Substitutions in a minibinder against a DUF1858 domain-containing protein

The target was a DUF1858 domain-containing protein from Bacillota.

Target sequence: MDINNLTKLAELFKQYPFLKDELVKYSDKFAALNNPLAKAVVSQVNLEQVSQTSGLDVNTLIAKIKEIIAAHQA

Starting binder: SEKEFNDFLDWLADKIIARDLEEETFKEIARRLRKRIKIAKSEGNKEAQIILEFAINLLIIVHKELGFPENVKILKEIKIELLN

In silico complex, binder last:
Amino acid sequence: MDINNLTKLAELFKQYPFLKDELVKYSDKFAALNNPLAKAVVSQVNLEQVSQTSGLDVNTLIAKIKEIIAAHQA
Amino acid sequence: SEKEFNDFLDWLADKIIARDLEEETFKEIARRLRKRIKIAKSEGNKEAQIILEFAINLLIIVHKELGFPENVKILKEIKIELLN
């Protein structure tokens, strides 16, 4: 799938179920994904909004997501 | 307790999803945020503080999108209370 700053987290997690746990391992800024707030985050935000709420640069975030996906598909 | 904090997060998530974020609901959100901030700081619970900051940032984004600038102002004040 095409992954950019407008990509919804819900779409990513549907297509790549392993991604949630890997992001939490990558940075504690994703701690919200391991608690009940996750349903609001996943359903409401794209990667630009994740960048704004976490403080992580969106391009860095996209690159890490692509790296994680490539590693799991190998 | 951890259960009470998780119950708050679950409730907040439902309110955000439903867009039930105005008037009396917003007053309750603000009240519960301040309560959870006080508890997290008094217990030295850094994980809870990180989660609360994330929740406030999400609320600011959603309220900006909905066009509620007064609520955004209040949320920014609550964020300062957390970070102090």

All structures and outcomes here were computed, so they reflect predictions about the interface and no measurement of affinity.

Trial 1 was E53->F, in the binder's third helix, where the glutamate had no consistent contact with the target. The variant came out far ahead of the starting design in the prediction and became the reference, the best design so far and the basis for further substitutions. The phenylalanine only grazed target T53, S54 and G55. Nearby, binder I50 gained contact with target K29 and binder F54 with target S54, while binder I61 lost target T53. The ring may have helped the helix settle differently, since its own light contacts hardly explain so large an effect.

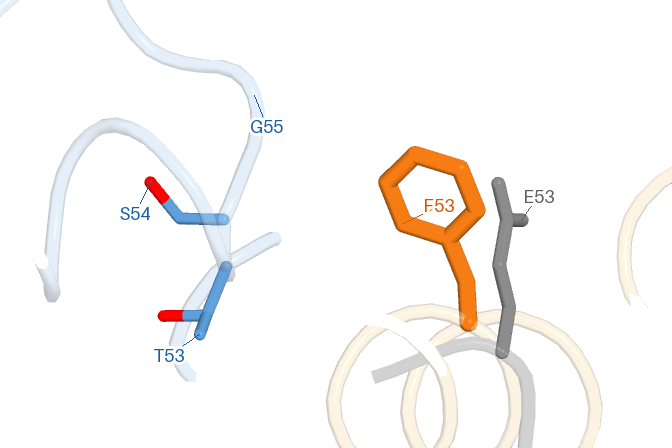
E53->F beside target T53, S54 and G55, with the old side chain in gray, the new one in orange and target residues in blue. In every panel, a dashed line is a polar contact in that particular model; the description keeps to bonds found in a majority of the models.

Trial 2, D10->E, changed a first-helix aspartate that lay against target P36 and formed a salt bridge with target K39. The prediction put it about level with the reference, which stayed unchanged. Glutamate kept both interactions, so there was apparently room for the same charge on a longer side chain.

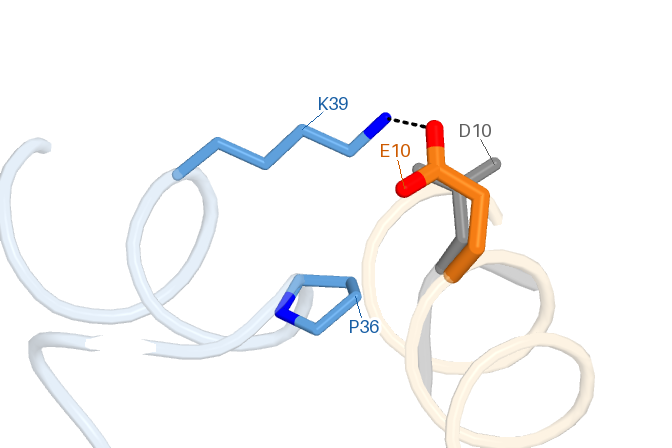
D10->E with target P36 and K39.

In trial 3, I50->N replaced a third-helix isoleucine resting against D28 and K29 in a target loop. It came out behind in the prediction and was dropped. Asparagine only brushed D28 and lost K29. Even charged residues offer nonpolar surface along their carbon chains, and isoleucine probably covered that surface better than a small amide could.

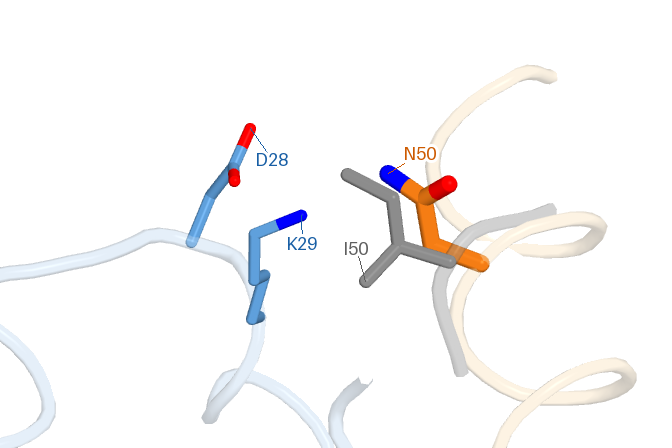
I50->N with target D28 and K29.

Trial 4 reversed a charge in the third helix with E47->R, where the glutamate had only slight contact with target A31. This finished roughly even in the prediction and was not kept. Arginine lightly touched target A31 and N34, suggesting a peripheral position where charge mattered little.

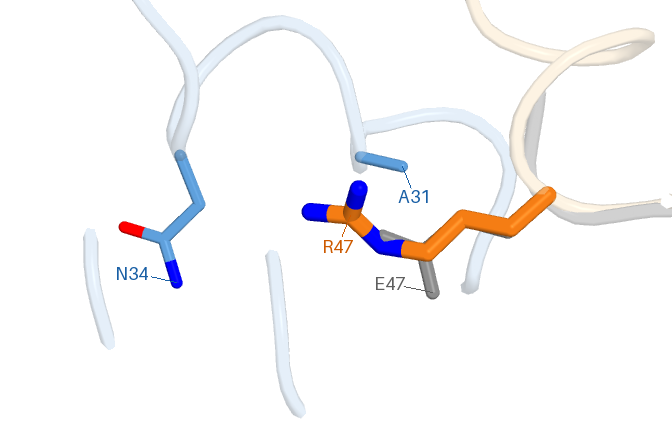
E47->R with target A31 and N34.

Trial 5 was I51->K, at a third-helix residue that sat against target A31 and N35. The variant fell far behind in the prediction and was discarded. It could not be placed reliably on the target, leaving no new contacts to interpret. Lysine likely fitted poorly where a compact, branched side chain had been, and partly burying its charge would have added a cost.

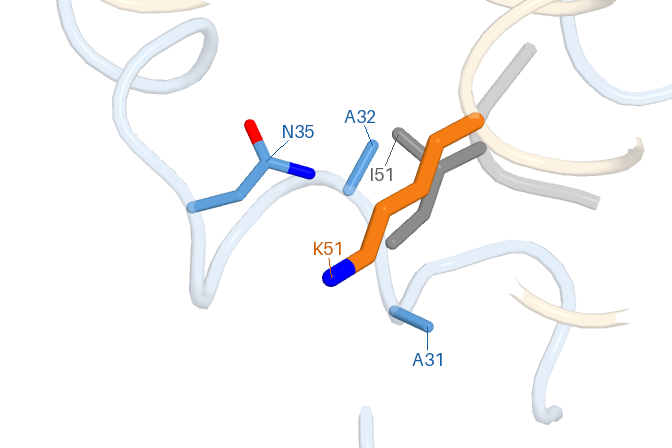
I51->K with target A31, A32 and N35.

Trial 6, F54->V, shrank a third-helix side chain that touched target A32, V41, T53 and S54. It came out ahead in the prediction and became the reference, with E53->F retained. Valine kept only A32 and T53, but binder L9 and A55 both gained contact with target L37, while binder L12 lost it. Removing the ring may have let the binder seat better around L37, so a residue that touches more of the target is not necessarily the better fit.

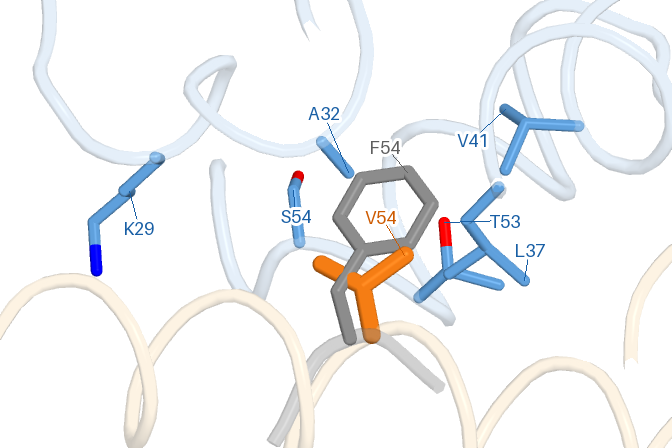
F54->V with target K29, A32, L37, V41, T53 and S54.

In trial 7, I17->F altered a first-helix isoleucine lying against target K39 and A40. The prediction placed it far behind, and the reference stood. Phenylalanine kept those neighbors and also reached target S43, but binder L9 and A55 lost their contacts with target L37. The ring probably fitted this spot less well and shifted the binder away from the nonpolar packing farther along the interface.

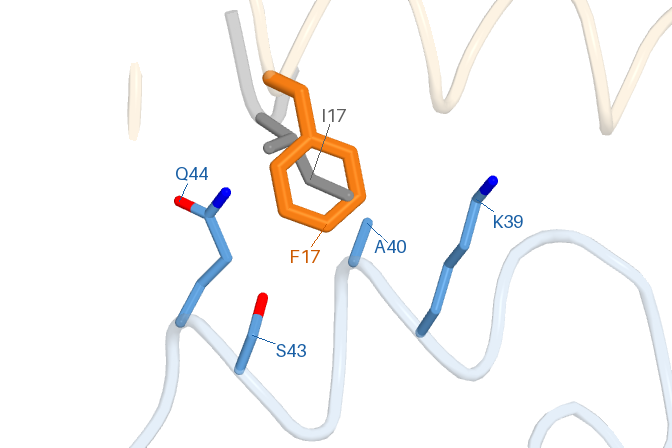
I17->F with target K39, A40, S43 and Q44.

Trial 8 tested L9->M in the first helix, where leucine touched target N35, P36 and L37. This variant came out far ahead in the prediction and took over as the reference, carrying both earlier accepted substitutions. Methionine kept N35 and L37 but gave up P36. Binder N6 gained a hydrogen bond to target N35, binder I51 reached target A32, and binder V54 reached target L37. The flexible, unbranched side chain plausibly stayed nonpolar enough for the site while letting both helices fit more closely.

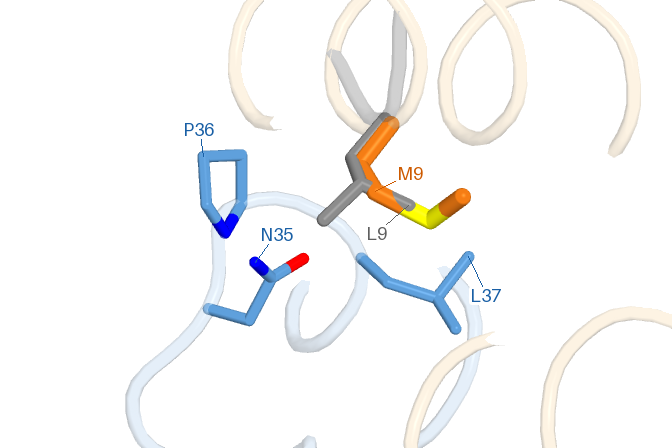
L9->M with target N35, P36 and L37.

Trial 9 was I51->M, at a binder position now touching target A31, A32 and N35. It ended far behind in the prediction and was not adopted. Methionine touched the same residues, yet binder E47 lost target A31 and binder V54 lost target L37 and T53. Together with the lysine result, this suggested that the position needed isoleucine's compact shape, and that being nonpolar was not enough.

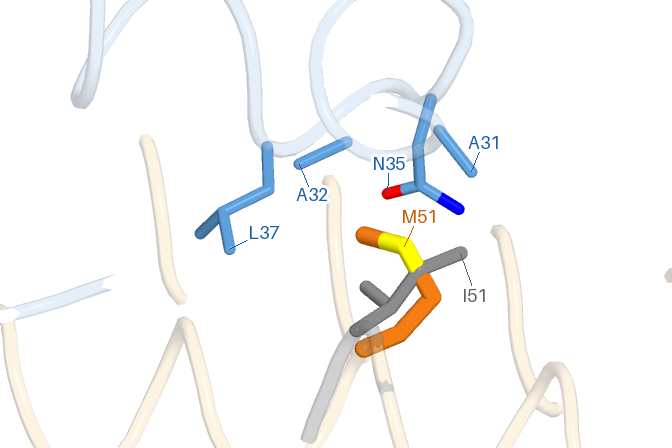
I51->M with target A31, A32, N35 and L37.

Trial 10, F53->A, removed the binder ring that skimmed target T53, S54 and G55. The variant came out behind in the prediction, so phenylalanine stayed. Alanine kept only a faint contact with T53. If the earlier gain had come solely from removing glutamate's charge, alanine should have served about as well, so the ring itself probably contributed something.

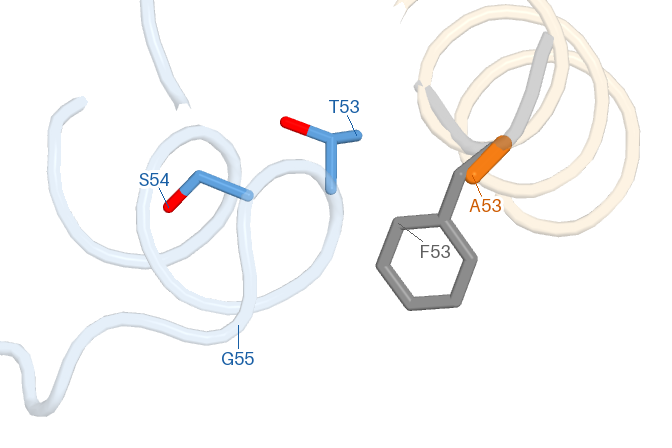
F53->A with target T53, S54 and G55.

In trial 11, E65->R replaced a third-helix glutamate that hydrogen bonded to target Q49. It landed far behind the reference in the prediction and was set aside. Arginine made no lasting contact with the target, and binder I61 lost target Q52. Glutamate can accept a hydrogen bond from a glutamine amide, whereas arginine is a longer donor, so the substitution likely removed an anchor for this end of the helix.

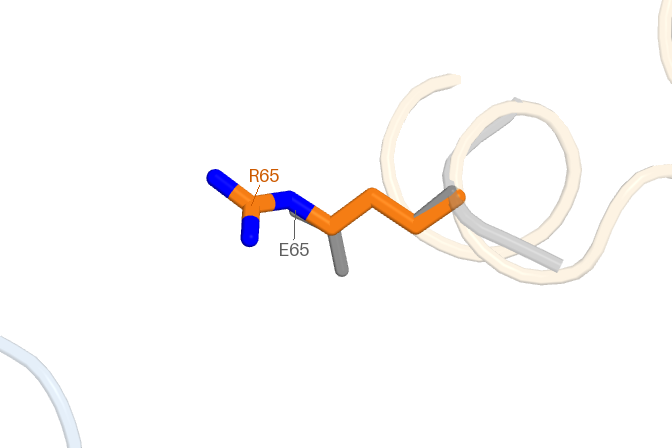
E65->R, with the old binder laid onto the new pose and no target residue close enough to be drawn.

Trial 12 was D10->S, at the binder aspartate that touched target P36 and paired with target K39. The result was essentially a tie in the prediction, and aspartate was kept. Serine lost P36 and replaced the salt bridge with a hydrogen bond to K39. A polar partner for the lysine seemed sufficient here, perhaps because binder D14 also offered it a negative charge.

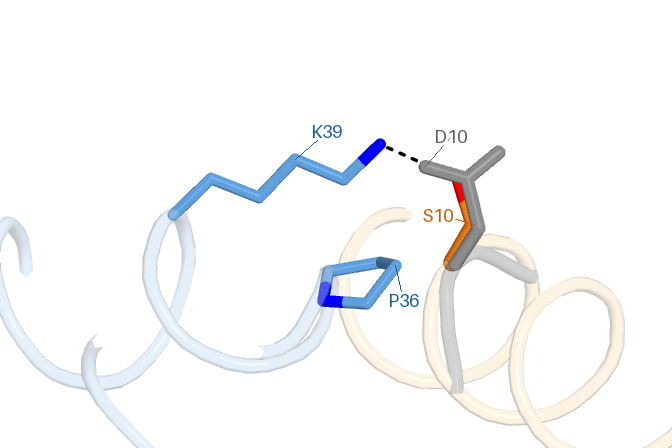
D10->S with target P36 and K39.

Trial 13, I17->W, again changed the binder isoleucine against target K39 and A40. It came out far behind in the prediction and was not carried forward. The modelled complex was too uncertain for contacts to be read. As with phenylalanine, a large ring was probably a poor match for this close approach to the target helix.

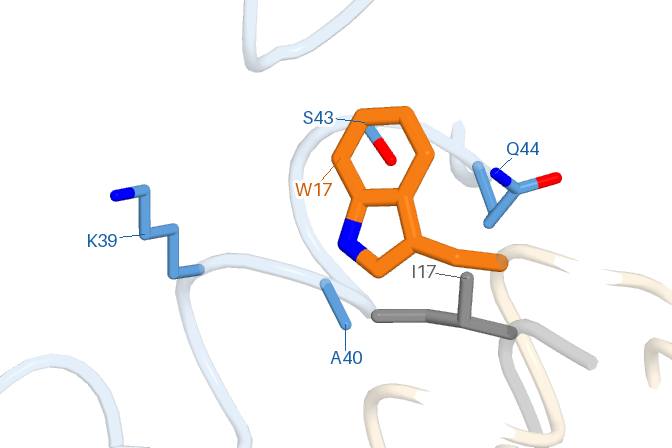
I17->W with target K39, A40, S43 and Q44.

Trial 14 tested R19->L in the loop after the binder's first helix, where arginine hydrogen bonded to target Q44. In the prediction it trailed far behind, leaving the reference as it was. Leucine found no stable partner on the target. It is shorter and has no side-chain donor, so the loss of the link to Q44 was the likely cause.

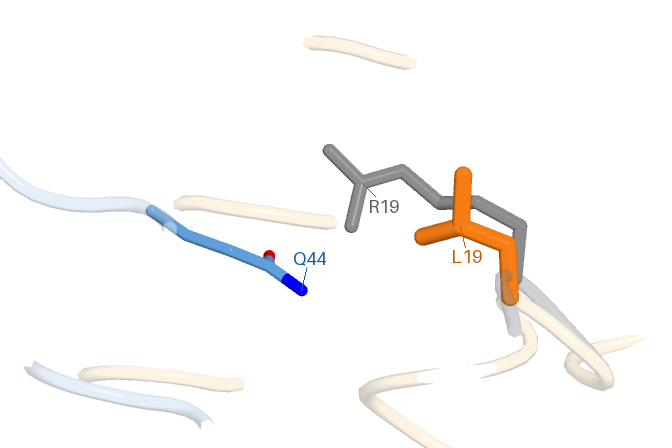
R19->L with target Q44.

Trial 15 was I17->P, replacing the same first-helix contact with target K39 and A40. The variant came out far behind in the prediction and was discarded. No dependable binding arrangement emerged. Proline lacks a backbone amide hydrogen and may have distorted the helix. Along with the aromatic variants, it suggested that this position needed a side chain of about isoleucine's size and shape on a regular helical backbone.

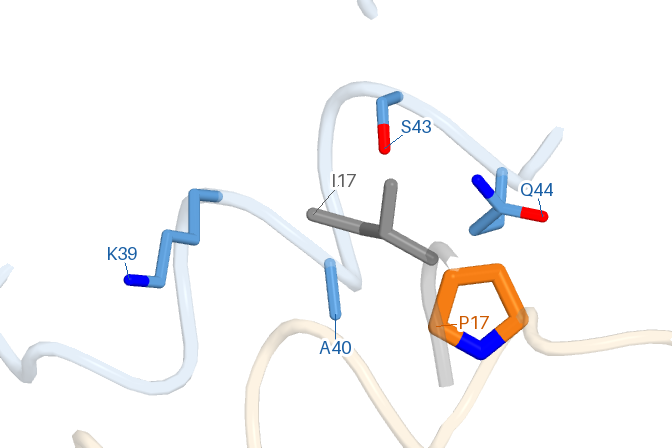
I17->P, with the variant laid onto the earlier design's pose beside target K39, A40, S43 and Q44.

In trial 16, E47->K changed a binder glutamate that by now rested against target A31. It came out about level in the prediction, and the reference remained. Lysine only grazed A31. This agreed with the arginine result, with long side chains of either charge apparently tolerated at this edge.

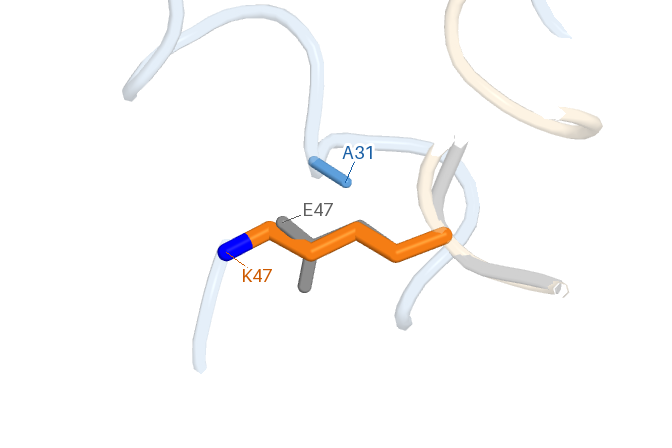
E47->K with target A31.

Trial 17, I16->Q, replaced a first-helix isoleucine that lay against target A40. The prediction left it far behind, and it was not kept. Its position on the target was too uncertain to assign contacts. Alanine's methyl group offers no hydrogen-bonding partner, so glutamine probably gave up nonpolar packing with nothing to compensate.

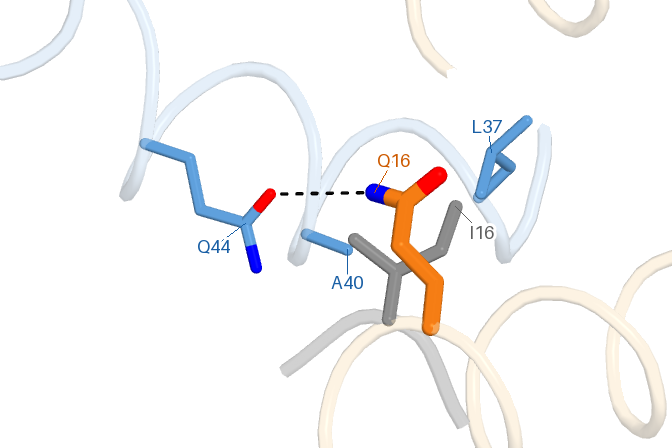
I16->Q with target L37, A40 and Q44.

The best design overall was the reference from trial 8, carrying L9->M + E53->F + F54->V. It came out far ahead of the starting design in the prediction, and its interface was modelled with confidence.

Final binder: SEKEFNDFMDWLADKIIARDLEEETFKEIARRLRKRIKIAKSEGNKEAQIILFVAINLLIIVHKELGFPENVKILKEIKIELLN

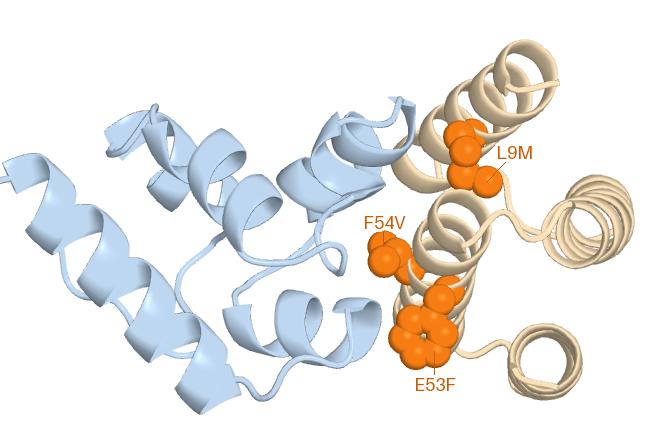
The whole final complex, with the target in pale blue, the binder in pale orange and the side chains that differ from the start as orange spheres.

For this target, the predictions favored a closely fitted nonpolar center built from the binder's first and third helices. Binder M9, A13, V54 and A55 gathered around target L37, binder I16, I17 and L58 covered target A40, and binder I51 lay against target A31, A32 and N35. Shape mattered throughout: flexible methionine was preferred to leucine at binder position 9, small valine to phenylalanine at 54, and isoleucine to every alternative tried at 16, 17 and 51. Toward the edge, the predictions favored isoleucine at 50, against target D28 and K29, and phenylalanine at 53 despite its light contact.

Around that center, they favored keeping the hydrogen bonds from binder R19 to target Q44 and from binder E65 to target Q49. Binder N6 bonded to target N35, N57 to the backbone of target Q52 and T53, and D14 paired with target K39, though none of these binder positions was varied. Binder position 10 accepted aspartate, glutamate or serine facing K39, and position 47 accepted either charge. The changes to avoid, by these predictions, were polar side chains at 16, 50 and 51, methionine at 51, aromatic rings or proline at 17, and substitutions that broke the hydrogen bonds at 19 and 65.